Minibinder variants against a MarR family transcriptional regulator

The site on this MarR family transcriptional regulator posed a mixed chemical problem. Its loops and helices placed arginines and lysines beside a leucine and two tryptophans, so a binder had to accommodate flexible positive charges and bulky nonpolar groups on the same surface.

The target sequence was: MAQVKIKRVYEDASDEDGFRVLVDRLWPRGMSKERLHPDLWAKGLAPSNEARKEFAHKAENFQSFRARYLMELDQSDEASSLAAELLSHDVVTLLYAAKDPQVNHAVILRDWLLSQARAS

The starting design, a helical minibinder of 78 residues, was: GLTKKEKIEILEKEIKRLVKELYKARKKLSPEKKKEFDKYMDSFMYGLREYPKTEDEMIDYTEYFIEDAKRLLEEIKQ

Co-folded model of the target and the binder:
């Protein structure tokens, strides 16, 4: 089964990152293509603008955001196709820009991807 | 209601206005902050070129950027 990691975009790239996937809708502030060098920009795995607006980066909103974002992923044919592509690699690293390492969408996405791997 | 082309046109006008305001605010920044600003604008232009392939994606990306640009402008003015 694929190993799925998460890493903030501003941390150094490592050979151990495997397949590097950007999962934000915006290209990260101040980041060059050369420094970030993602193998894929998977915009279809990022939460909708509506979900992000409701979250507003507040921890108190994180559980409702999680429920909304998981629903978006579960209902998206594009997300399903992207998940299959990502899980075909031995190691995948999800790249995200948010400052909080625990309260962000990449943590949710990793759990969702792992659940997709088990359902296969 | 508005067509997708009309929405894009409105958003492009707003982006042009915000970019103008951002470069005006840039004049007050230290040399170090000016370099950070220029990297931000470079990253925005890269993302705009590489992300949107359809009208819906253009609307999505530009709405995201407008919100981010307004926040940056606020940060510079403080």
């Amino acid at each position: 089964m694929a190993q799925v990691k998460i890493k903030r975009v501003y941390e150094d790239a490592s050979d151990e990152d495997g397949f590097r996937v950007l999962v934000d809708r915006l290209w990260p502030r101040g980041m060059s293509k050369e420094r970030l060098h993602p193998d894929l920009w998977a915009k279809g795995l990022a939460p909708s603008n509506e979900a992000r607006k409701e979250f507003a980066h507040k921890a108190e909103n994180f559980q409702s955001f999680r429920a909304r974002y998981l629903m978006e992923l579960d209902q998206s044919d594009e997300a399903s196709s992207l998940a299959a592509e990502l899980l075909s690699h031995d190691v995948v690293t999800l790249l995200y820009a948010a400052k909080d390492p625990q309260v962000n969408h990449a943590v949710i996405l990793r759990d969702w991807l792992l659940s997709q791997a088990r359902a296969s | 209601g508005l067509t997708k082309k009309e929405k894009i046109e409105i958003l492009e006008k707003e982006i042009k206005r915000l970019v103008k305001e951002l470069y005006k605010a840039r004049k007050k920044l230290s040399p170090e902050k000016k370099k950070e600003f220029d990297k931000y604008m470079d990253s925005f232009m890269y993302g705009l070129r590489e992300y949107p392939k359809t009208e819906d994606e253009m609307i999505d990306y530009t709405e995201y950027f407008i919100e981010d640009a307004k926040r940056l402008l606020e940060e510079i003015k403080q």

All structures and outcomes described here were computed, and none was measured in a laboratory. Each mutant carried one mutation in the binder and was compared with the current lead, the best design up to that point. The starting design, which had no reliably predicted position on the target, was the first lead.

In the Y46Q mutant, the predicted bond with the target was weaker than in the current lead. The mutation replaced an aromatic ring on binder helix 2 with a smaller, polar amide. Neither design docked convincingly, so the loss could not be traced to a contact.

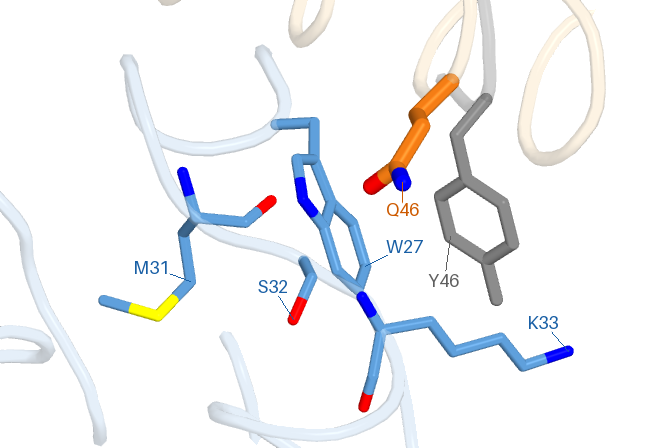
Y46Q, with the old side chain in gray, the new one in orange and target residues W27, M31, S32 and K33 in blue. These views use one predicted model apiece and draw its polar contacts as dashes; some don't hold up in repeat predictions, and the text doesn't count them.

Predicted binding after Y46D was reduced. This time the ring gave way to a short, negatively charged side chain. The pose remained uncertain, but two unfavorable polar replacements suggested that the size or nonpolar surface of tyrosine was useful here.

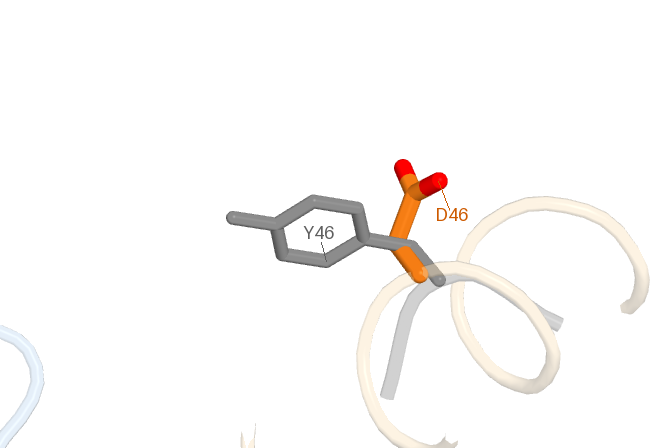
Y46D, with the old binder laid onto the new pose and no target residue near enough to draw.

With D68V in place, the binder was expected to underperform the current lead. Valine removed a negative charge from helix 3, plausibly a cost against so basic a site, although there were no trustworthy contacts to confirm it.

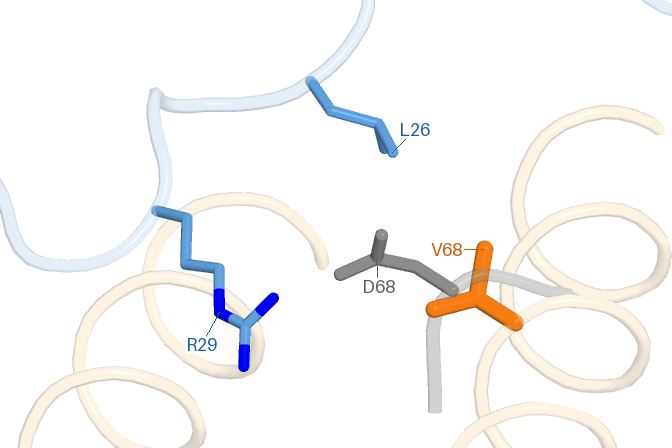
D68V with target residues L26 and R29.

The K39H mutant showed reduced binding in the prediction. A long, positive side chain on helix 2 became a shorter, mostly neutral ring. With the binder's placement unresolved, the cause was unclear.

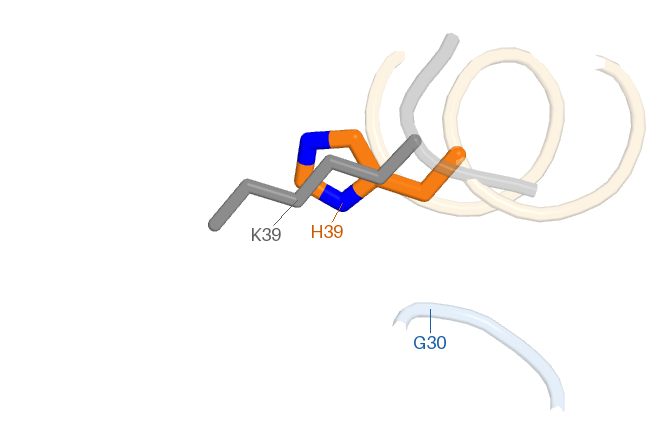
K39H with target residue G30.

The modelled interface of E57A was likely about as good as that of the current lead. This glutamate near the start of helix 3 seemed dispensable in the starting design, but alanine offered no advantage and was not kept.

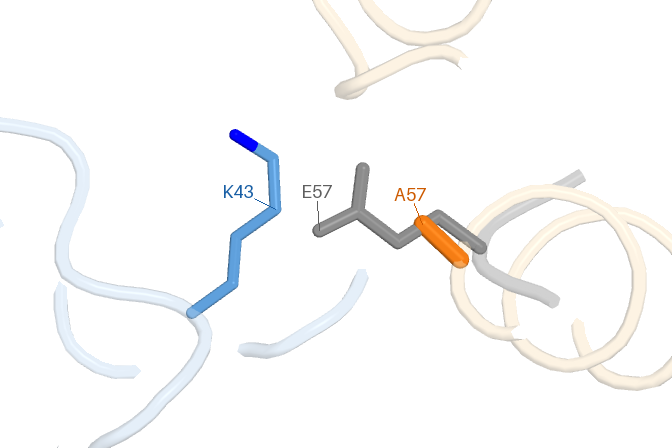
E57A with target residue K43.

What G47F produced was weaker predicted binding. It put a large ring on helix 2 where there had been no side chain. Crowding was a possible reason, but the docking was too uncertain to show it.

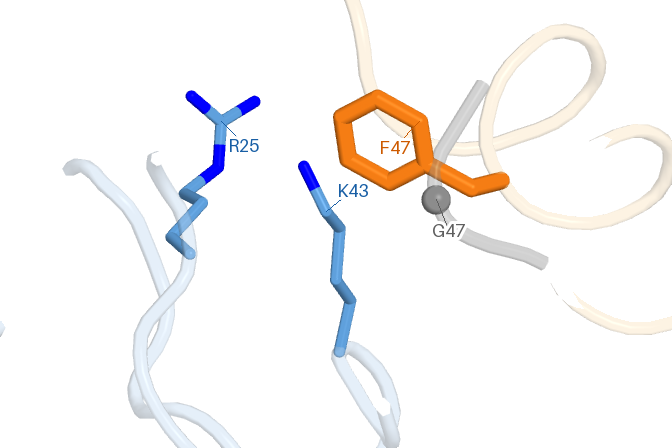
G47F with target residues R25 and K43, the old binder laid onto the new pose.

The D60S mutant was computed to hold the target less firmly than the current lead did. Serine kept a small polar group on helix 3 but gave up the negative charge. That charge may have mattered, though neither model reliably identified a partner for it.

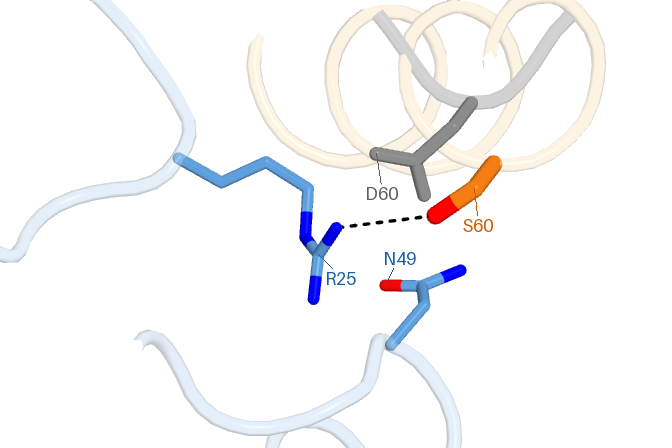
D60S with target residues R25 and N49.

After D68K, expected binding to the target fell. The mutation reversed the charge, and the binder still found no settled position. Since neutral valine had also fared worse, loss of the carboxylate was the simplest inference covering both mutants.

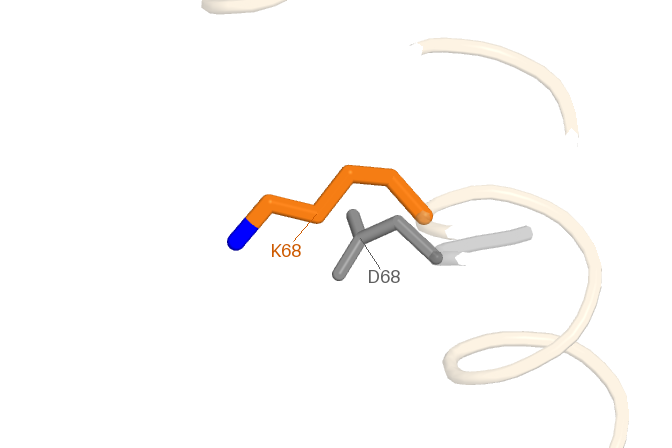
D68K, with the old binder overlaid on the new pose and no target residue within drawing range.

With F65E in place, the modelled binder appeared to fall short of the current lead. A hydrophobic ring on helix 3 became an acid. No dependable contacts explained the result, but extra negative charge was evidently not helpful everywhere.

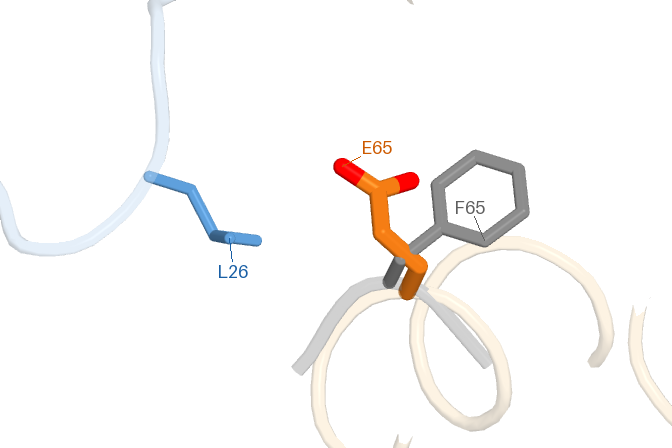
F65E with target residue L26.

The Y61F mutant showed lower predicted binding. Only the hydroxyl of this helix 3 tyrosine was removed, which pointed to a polar role for that group, although the poses were too doubtful to establish one.

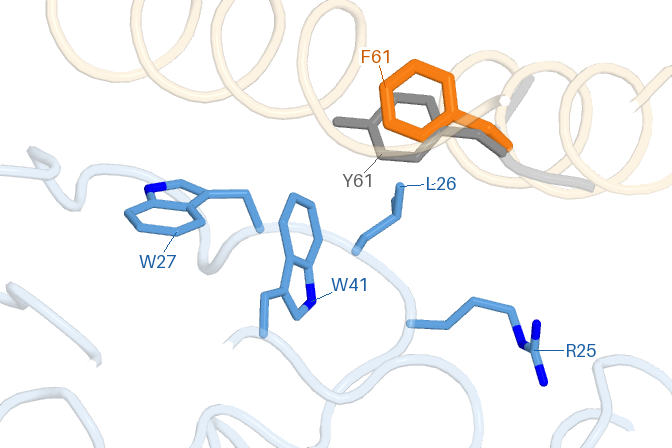
Y61F with target residues R25, L26, W27 and W41.

The computed interface of Y51V was likely worse than that of the current lead. Valine made this helix 2 position smaller and introduced a branch next to the backbone. The placement stayed ambiguous and offered no explanation, and the starting design remained the lead.

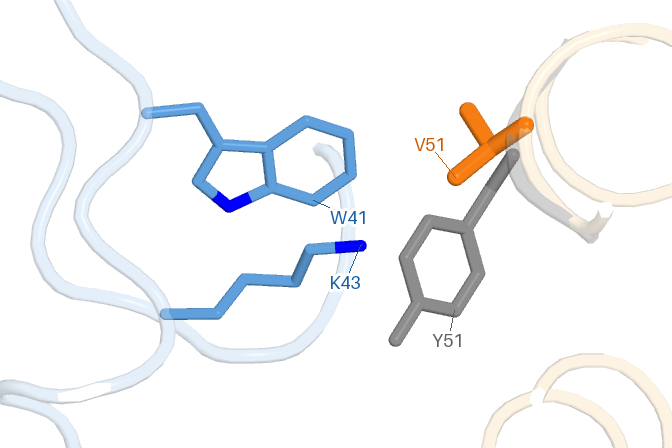
Y51V with target residues W41 and K43, the old binder laid onto the new pose.

Y51G produced far tighter predicted binding. The binder now took a well-defined pose, in which the backbone of G51 formed a hydrogen bond to target K43. Because valine had not helped, merely shrinking the side chain seemed insufficient. Glycine may have permitted a close approach or a backbone shape that both larger residues hindered. This mutant became the current lead.

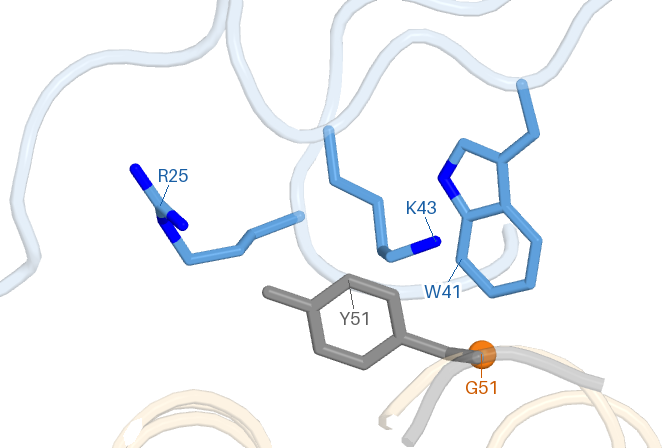
Y51G with target residues R25, W41 and K43.

In the Y46M mutant, made on the Y51G background, the modelled bond with the target was weaker than in the current lead. Methionine lay against target W27 and K33, just as tyrosine had. Elsewhere, binder E50 gained a salt bridge to target K33, but binder R71 came close to the similarly charged target R52, and binder L72 lost its packing against target R29. Those shifts may have been a net cost, or a flat ring may have fitted W27 better, which would agree with all three substitutions at this position. Tyrosine stayed.

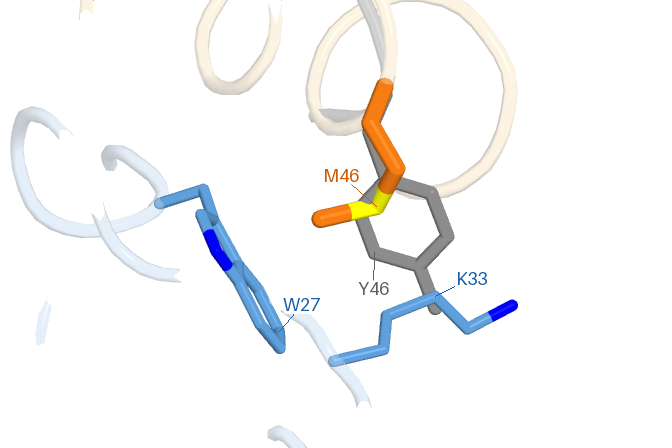
Y46M with target residues W27 and K33.

Predicted binding after D60R was sharply reduced. In the current lead, D60 made a salt bridge with target R25 and a backbone hydrogen bond to target N49. With arginine there, the binder could no longer be placed reliably. Turning attraction to R25 into repulsion was the likely cause, consistent with the earlier loss when serine removed the charge.

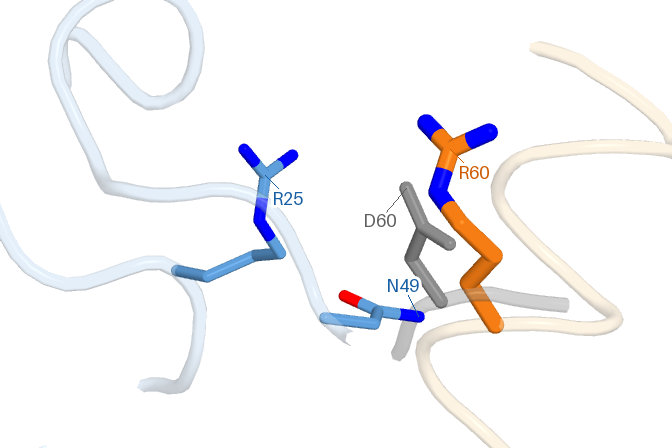
D60R with target residues R25 and N49.

With Y64L in place, the binder was predicted to outbind the current lead. The helix 3 tyrosine had rested against target R25, L26 and R52. Leucine kept the first two contacts and met target N49 instead of R52, suggesting that a compact aliphatic group sat more comfortably in this space. Y51G/Y64L became the current lead.

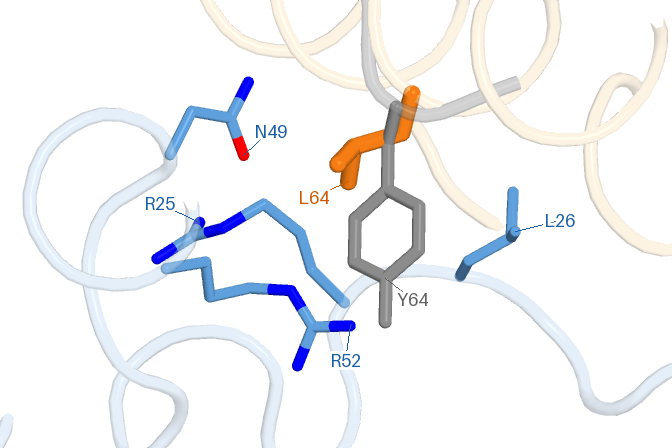
Y64L with target residues R25, L26, N49 and R52.

The F65A mutant showed greatly improved binding in the model. Phenylalanine and alanine each only grazed target L26, so the contacts did not account for the gain. Alanine favors helices and may have relieved crowding without the charge that glutamate brought, although glutamate had been tried in a different background. Y51G/Y64L/F65A became the current lead.

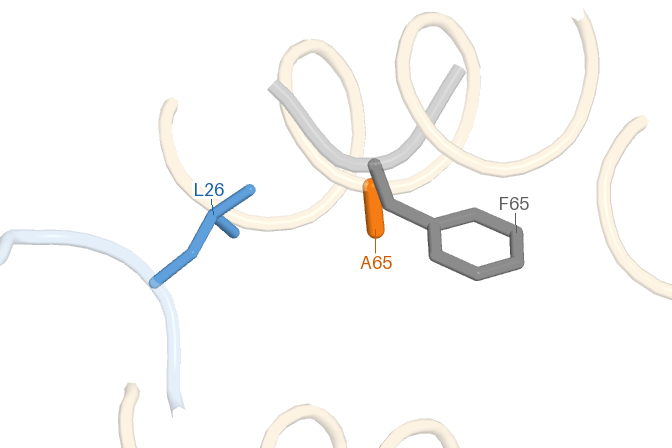
F65A with target residue L26.

The predicted interface of K39T was likely poorer than that of the current lead. Lysine had only brushed target G30, whereas threonine packed against it, and binder D68 gained packing against target R29. The added contacts did not explain the decline. Threonine and histidine both favor helices less than lysine does, which could account for both results here. Lysine was retained.

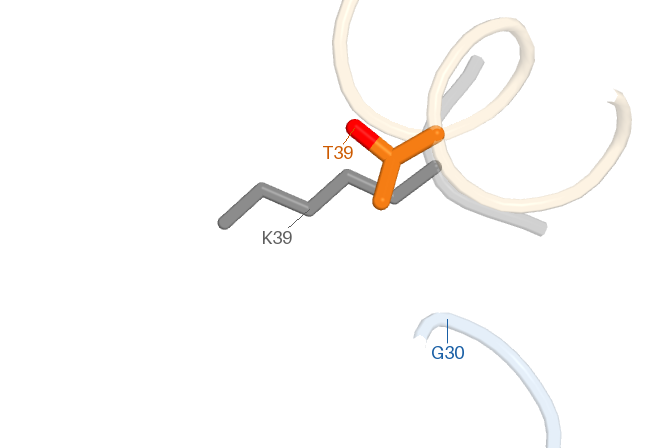
K39T with target residue G30.

The best design overall was Y51G/Y64L/F65A, which had a confidently modelled interface and was predicted to bind far better than the start. Its sequence was: GLTKKEKIEILEKEIKRLVKELYKARKKLSPEKKKEFDKYMDSFMYGLREGPKTEDEMIDYTELAIEDAKRLLEEIKQ

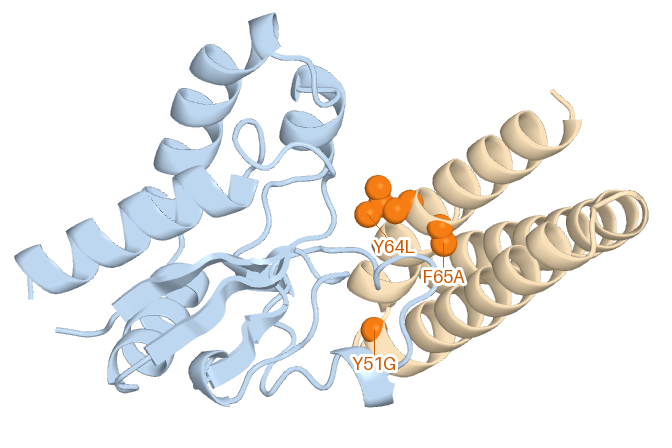
The final complex, with the target in pale blue, the binder in pale orange and the Y51G/Y64L/F65A positions as orange spheres.

The predictions favored a binder whose helix 3 met the target's positive charges with well-placed acids. Binder D60 paired with target R25, E67 with target K53, and both D68 and E75 with target R29. D68 also lay against target L26 and made a backbone hydrogen bond to R29. Among these acids, binder position 61 was best served by tyrosine, which covered target L26 and W41 and hydrogen bonded to the backbone of target W27. Leucine suited binder position 64, against target R25, L26 and N49, and a small alanine suited position 65.

On binder helix 2, the models favored an aromatic Y46 against target W27 and K33, and glycine at position 51 for the backbone bond to target K43. Binder Y40 packed against target R29, and binder S43 hydrogen bonded to the backbone of target G30, though neither was varied. Binder R71, close to the like charge of target R29, remained an untested liability. The predictions argued against neutralizing or reversing the binder's D60 or D68, removing the ring of Y46 or the hydroxyl of Y61, and replacing K39 with histidine or threonine. They also disfavored bulky side chains at binder positions 47, 51 and 65, and an acid at position 65.